Researcher: The target is a cupin type-2 domain-containing protein, with this sequence: MVARSDDRGSDPDTGVCKVSTHTDLPGPMHKLSSEVDGDVPAGMSLSVYDMPGGDRPVVPVEISHWSLAPGADSGDDEHGVRELWLIAAGRGEMTCGGRRLEVAAGDVVSIEPSQPHRLVNSGNQPVEVFSVWWTG

The starting binder is a nanobody, numbered sequentially along its chain: QVQLQESGGGLVQAGGSLRLSCAASGTDISIYPMGWYRQAPGKQREWVAGISSGGSPTYADFVKGRFTISRDNAKNTVFLQMNSLKPEDTAVYYCNRDVPSGVRGLLPWGKGTQVTVSS

Backbone model:
Amino acid sequence: MVARSDDRGSDPDTGVCKVSTHTDLPGPMHKLSSEVDGDVPAGMSLSVYDMPGGDRPVVPVEISHWSLAPGADSGDDEHGVRELWLIAAGRGEMTCGGRRLEVAAGDVVSIEPSQPHRLVNSGNQPVEVFSVWWTG
Amino acid sequence: QVQLQESGGGLVQAGGSLRLSCAASGTDISIYPMGWYRQAPGKQREWVAGISSGGSPTYADFVKGRFTISRDNAKNTVFLQMNSLKPEDTAVYYCNRDVPSGVRGLLPWGKGTQVTVSS
């Protein structure tokens, strides 16, 4: 897909490329903004994306990005909505429903409804995860 | 503007039943997966049950067939039928969206409804 505002080749000396940010004036494509959620365990960071359509999303999923510092622990979570974890970087040990699974960059994990789940970063680099879940 | 109002709690003996209601105003909850949560003194709020927008229920393991979640989208309301109550079920019960942990995406919490189960 060709980005309308992808003028990285704009002359940096002049700053002449005056395009609207995609978050202000949505075009055929734009980057989604996100908001930090500070109510997370130590060593974890979490941001939730603002999905298109505001309070009535036109995209049937919600997405967050979260990370765990080395040695950090996401804590247990449990909910009825189905969720995917897309491991973007790093590695760790996941538990879900009493089972253990090593995960690493490139893995996609499906979490069945109601199953308790948790990730521990047993490595020495941050682990980065995108969560995708359904709004209905 | 958005308000969730829980009701139906009370004092009941072990083995008894209660039916909780959650009425929403200021937003249409029929488009969301909804859930019930509970919080006992000194504990974190924990997920109890969820129901998809289409009415498919899910339950925490400790429910073990004792609770039934349901919804009436025309009344913008979610219910929790609680049977075979145990003292461990004593808590304030809240409704909200059924979402992964974090505060983003949640509706403003209501005051909750107290459930007290005596032995």

Modeller: All the structures here are computed models of the target and binder together, so every binding outcome is a prediction rather than a measurement.

Researcher: What happens when the binder gets P33L in CDR1 and R97S in CDR3?

Modeller: Computed binding goes down sharply. In the starting design, Pro33 rests against the target's Val81 and Thr135, and Arg97 forms a salt bridge with the target's Glu62. Serine cannot supply that charge, and leucine needs more room than proline. Either could matter, but the edits come together and the variant has no reliable placement on the target. The starting design remains the running best.

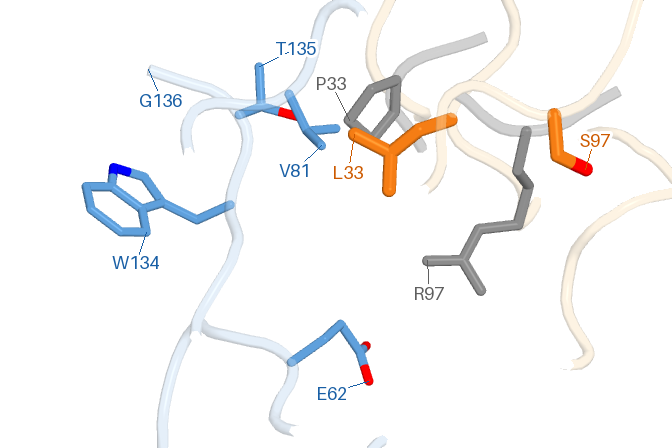
P33L and R97S near the target's Glu62, Val81 and Thr135, with old side chains in gray, new ones in orange and target residues in blue. These views use one predicted model apiece and draw its polar contacts as dashes; only those that persist from model to model count as bonds in the text.

Researcher: What about R104S, in CDR3?

Modeller: That is expected to be a much weaker binder. Arg104 lies along the target's Glu35 and forms a salt bridge with it, while its backbone hydrogen-bonds to the target's Asp37. With serine, the binding position becomes uncertain. A short, neutral side chain probably offers this acidic surface too little, and the edit is dropped.

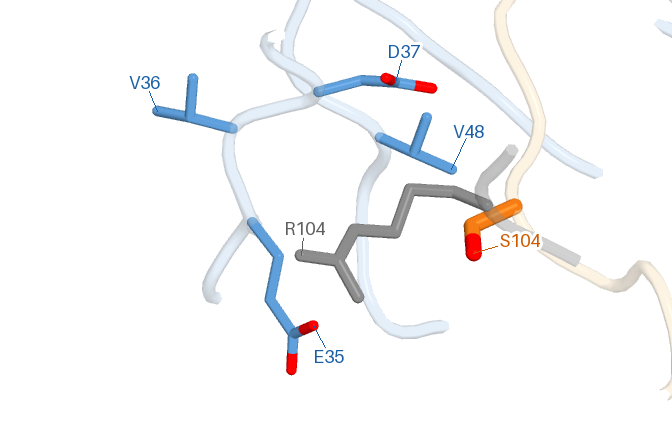
R104S laid onto the earlier design's pose, near the target's Glu35 and Asp37.

Researcher: And D98V with V99T, also in CDR3?

Modeller: The pair is computed to be highly unfavorable and is not kept. Asp98 sits against the target's Gly80 and Val81 and hydrogen-bonds to their backbone, whereas Val99 only grazes the target's His79, Val81 and Trp133. No dependable complex emerges for the variant. I suspect position 98, because a valine side chain cannot hydrogen-bond, but this design does not separate the edits.

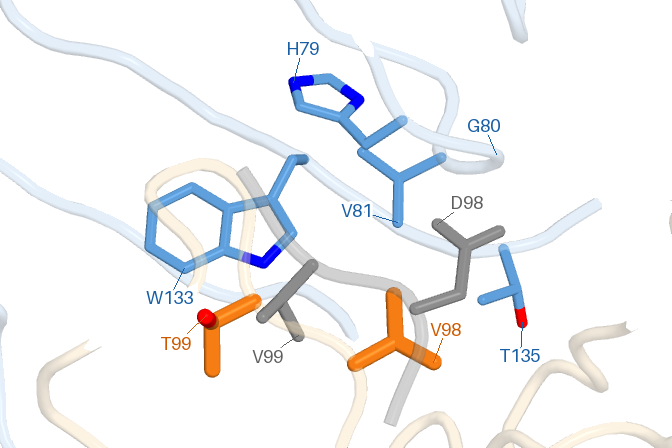
D98V and V99T beside the target's His79, Gly80, Val81 and Trp133.

Researcher: How does D98N do by itself?

Modeller: It is predicted to be severely damaging, so Asp98 stays. Asparagine is nearly the same size as aspartate, yet the binder no longer settles into a clear position. Backbone NH groups are good partners for a negatively charged carboxylate. I infer that the target's Gly80 and Val81 favor that group, and that a neutral amide is a poor substitute.

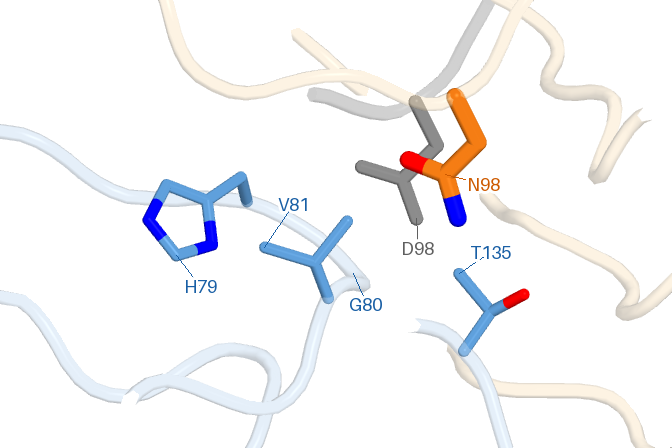
D98N next to the target's Gly80 and Val81.

Researcher: What does R104H do?

Modeller: Computed binding goes down. The nanobody adopts a different pose, with His104 touching and hydrogen-bonding to the target's Asp77 in place of arginine's contacts with Glu35 and Asp37. Histidine is shorter and mostly uncharged at neutral pH, which may make it a poorer partner for acidic residues. The running best is still the starting design.

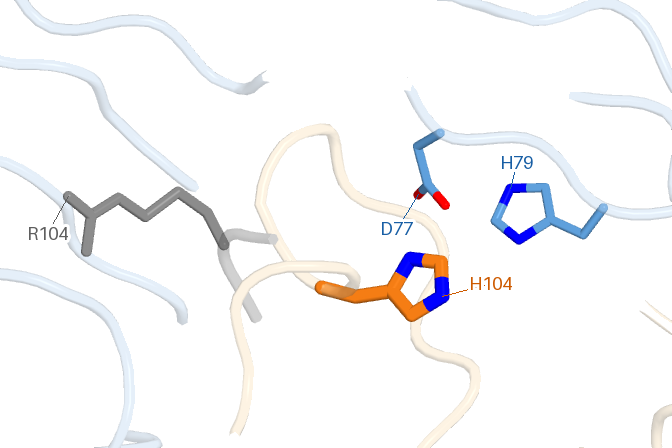
R104H near the target's Asp77 and His79, with the old binder laid onto the new pose.

Researcher: Suppose CDR3 takes G102Y and V103H together.

Modeller: The pair is predicted to be tolerated, with binding about level. Gly102 only brushes the target's Asp37 and Leu46, and tyrosine does little more, adding a faint touch on the target's Met44. Val103 has a backbone hydrogen bond to Asp37, which fades to a marginal contact with histidine. This stretch seems able to hold larger side chains without profiting from them, and neither edit is carried forward.

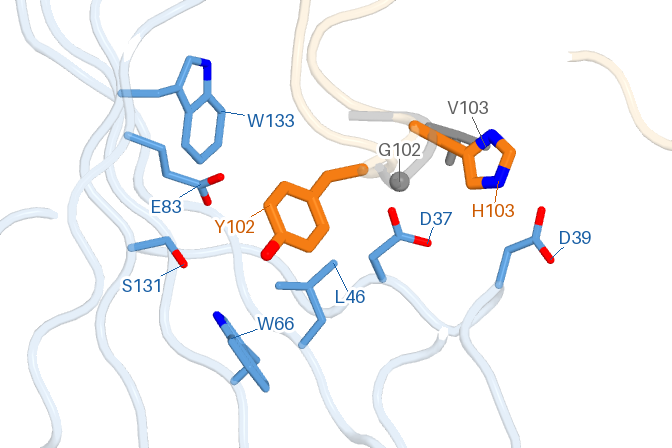
G102Y and V103H among the target's Asp37, Asp39, Leu46 and Trp133.

Researcher: How about P100K, in the middle of CDR3?

Modeller: Expect a far weaker binder. Pro100 nestles against the target's His79 and Trp133, and the lysine variant cannot be placed with any certainty. Proline offers a compact ring to those aromatic side chains and also stiffens the loop. Long, flexible, charged lysine probably loses both benefits, so proline stays.

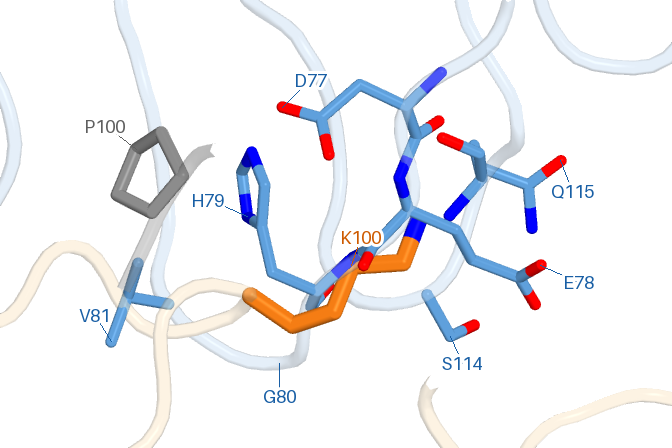
P100K laid onto the earlier design's pose, near the target's Asp77, Glu78 and His79.

Researcher: And D98Y?

Modeller: Computed binding falls steeply, and the edit is set aside. There is no trustworthy pose to compare with aspartate's hold on the target's Gly80 and Val81. Tyrosine is bulky, but asparagine fares badly without that bulk, so the simplest shared explanation is the missing carboxylate.

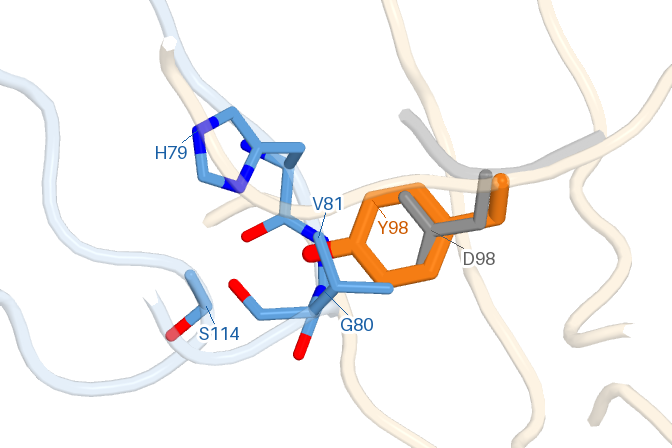
D98Y laid onto the earlier design's pose, beside the target's His79, Gly80 and Val81.

Researcher: What comes of I31F, in CDR1?

Modeller: Computed binding goes up. Ile31 leans on the target's Arg56, and phenylalanine keeps that contact while also reaching the target's Pro57. A broad aromatic ring suits both arginine and proline, so it plausibly covers this loop better. The design with I31F becomes the running best.

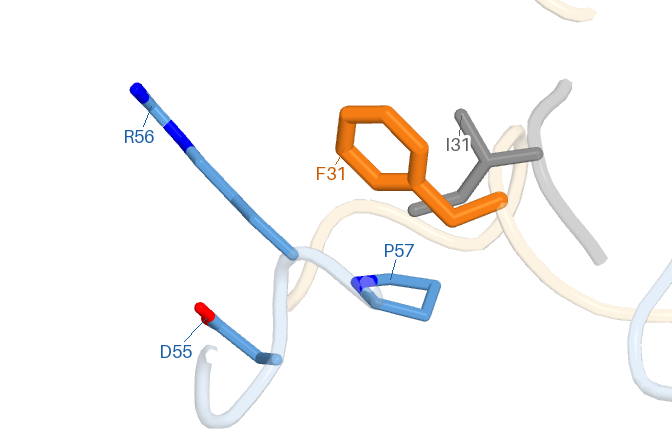
I31F beside the target's Asp55, Arg56 and Pro57.

Researcher: With Phe31 in place, what does V103S do?

Modeller: Predicted binding is essentially unchanged. In the running best, Val103 lies against the target's Val48 and Trp133, and serine retains only the Trp133 contact. The nonpolar contact with Val48 therefore appears to contribute little. With nothing gained, valine stays.

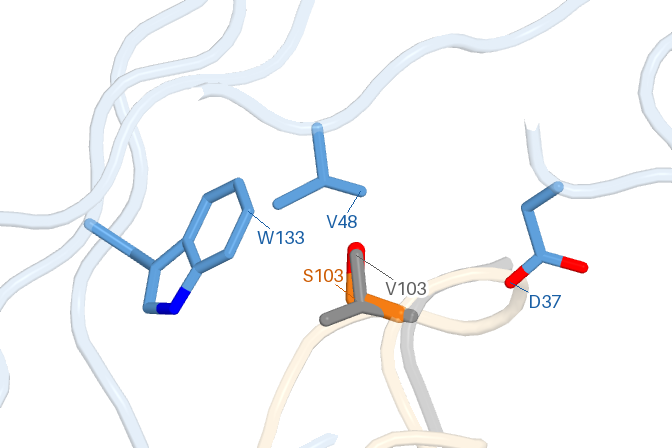
V103S near the target's Asp37, Val48 and Trp133.

Researcher: And P100K on this running best?

Modeller: It is computed to be very unfavorable here too, and is discarded. Pro100 still meets the target's His79 and Trp133, and lysine again leaves the complex poorly defined. Phe31 apparently cannot make up for disturbing this part of CDR3.

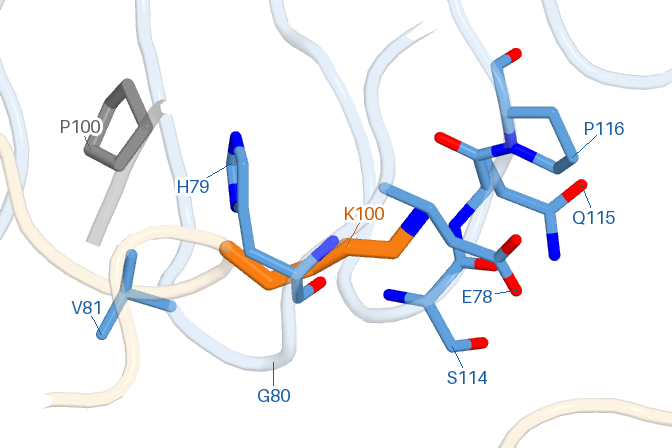
P100K laid onto the pose of the design carrying Phe31, near the target's Glu78, His79 and Gly80.

Researcher: What about R104H alongside Phe31?

Modeller: The predicted damage is large, so arginine stays. In the running best, Arg104 has different partners than at the start, forming a salt bridge with the target's Asp77 and a hydrogen bond to the backbone of Glu78. Histidine only skims the target's Asp77 and His79, and the pose shifts.

CDR1 suffers as well: Phe31 leaves the target's Arg56, Tyr32 loses its hydrogen bond to the backbone of the target's Asp55, and Pro33 leaves the target's Thr135. Arginine's reach and charge seem to help seat the whole nanobody.

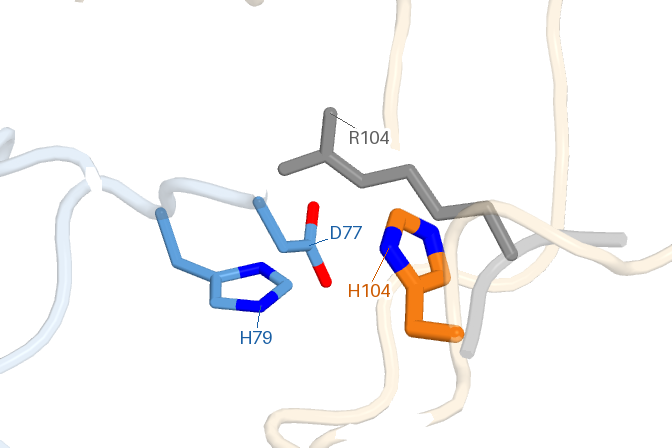
R104H beside the target's Asp77 and His79, with the old binder laid onto the new pose.

Researcher: How does P33L fare as the only edit to the running best?

Modeller: It is expected to be a weaker binder. Like proline, leucine touches the target's Val81. It also reaches the target's Gly136, and a backbone-to-backbone hydrogen bond replaces the packing against Thr135. Elsewhere, Pro100 gains contact with the target's Val81 and Val103 with the target's Leu46, but Asp98 loses its hydrogen bond to the Val81 backbone. The larger side chain may unsettle that anchor at a cost the new contacts do not repay. The edit is not kept.

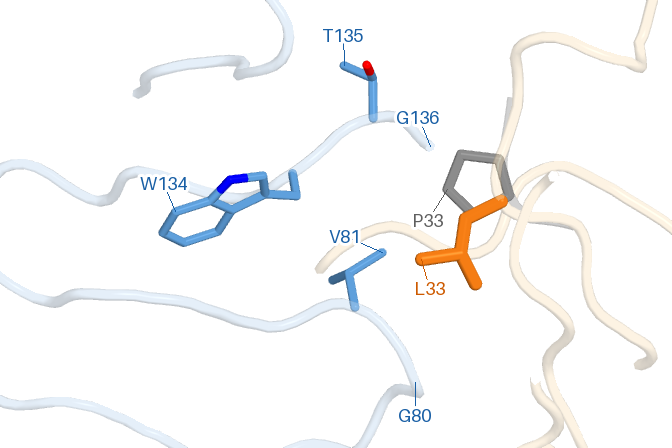
P33L near the target's Val81, Thr135 and Gly136.

Researcher: What happens with Y32L and P33A together in CDR1?

Modeller: The pair is predicted to be advantageous. Tyr32 rests on the target's Asp55 and hydrogen-bonds to its backbone, whereas Leu32 makes no lasting contact with the target. Ala33 keeps proline's contact with the target's Thr135 but gives up Val81. Meanwhile Ser53, in the binder's CDR2, gains a backbone-to-backbone hydrogen bond with Thr135.

Smaller side chains may let CDR2 settle closer, though the contacts explain the gain only partly and neither edit can be credited alone. Both are carried into the running best.

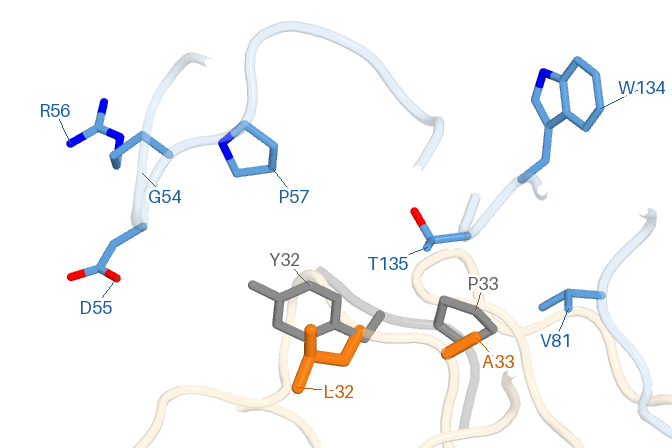
Y32L and P33A near the target's Asp55, Val81 and Thr135.

Researcher: And P100W on top of those?

Modeller: Computed binding goes down a long way. Tryptophan gives up proline's contacts with the target's His79 and Trp133 and lies against Met44, Leu46 and Asp77 instead. The pose shifts, Asp98 loses its contact with His79 and its hydrogen bond to the target's Val81 backbone, and Val103 leaves the target's Val48. Together with the lysine results, this suggests a site that favors a compact, rigid residue. Proline stays.

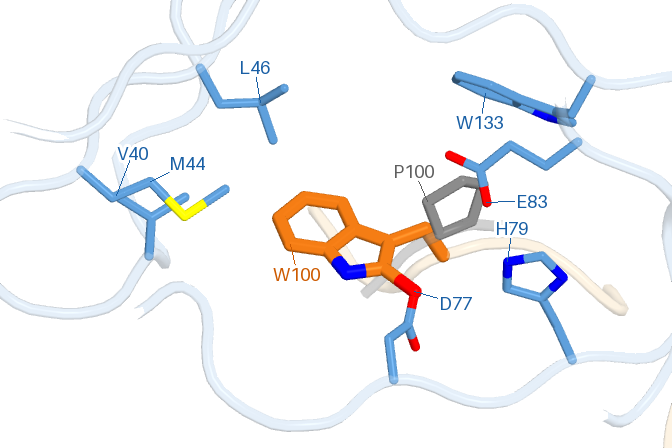
P100W among the target's Met44, Leu46, Asp77, His79 and Trp133.

Researcher: Which design is best overall?

Modeller: The one carrying I31F, Y32L and P33A. It is expected to be a much stronger binder than the starting design, and its modelled interface is well defined. Its sequence is: QVQLQESGGGLVQAGGSLRLSCAASGTDISFLAMGWYRQAPGKQREWVAGISSGGSPTYADFVKGRFTISRDNAKNTVFLQMNSLKPEDTAVYYCNRDVPSGVRGLLPWGKGTQVTVSS

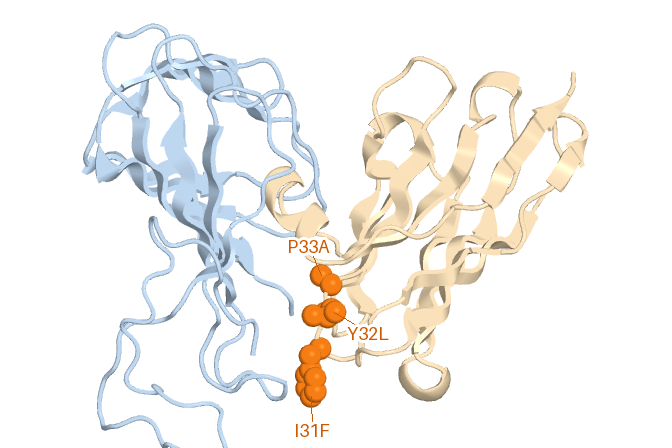
The whole final complex, with the target in pale blue, the binder in pale orange and the side chains that differ from the start as orange spheres.

Researcher: So what does this target want from a binder?

Modeller: The predictions favor a CDR3 that holds the target's loop from Asp77 to Val81. That means a carboxylate at binder position 98 for the backbone of Gly80 and Val81, a compact proline at 100 against His79 and Trp133, and a long, positive arginine at 104 for the acidic surface. Arg97 pairs with the target's Glu62, although no design tests it alone. The binder's Trp47 and Thr58 also rest on the loop, and its Leu106 meets the target's Asp37 and Val48, all without being edited.

In CDR1, the predictions favor an aromatic ring at 31 against the target's Pro57, and leucine at 32 combined with a small alanine at 33, an arrangement in which Ser53 hydrogen-bonds to the target's Thr135. Binder positions 102 and 103 look permissive. The changes to avoid are removing the charge at 98, putting a long or bulky side chain at 100, replacing the arginine at 104 with something shorter and neutral, and placing leucine at 33.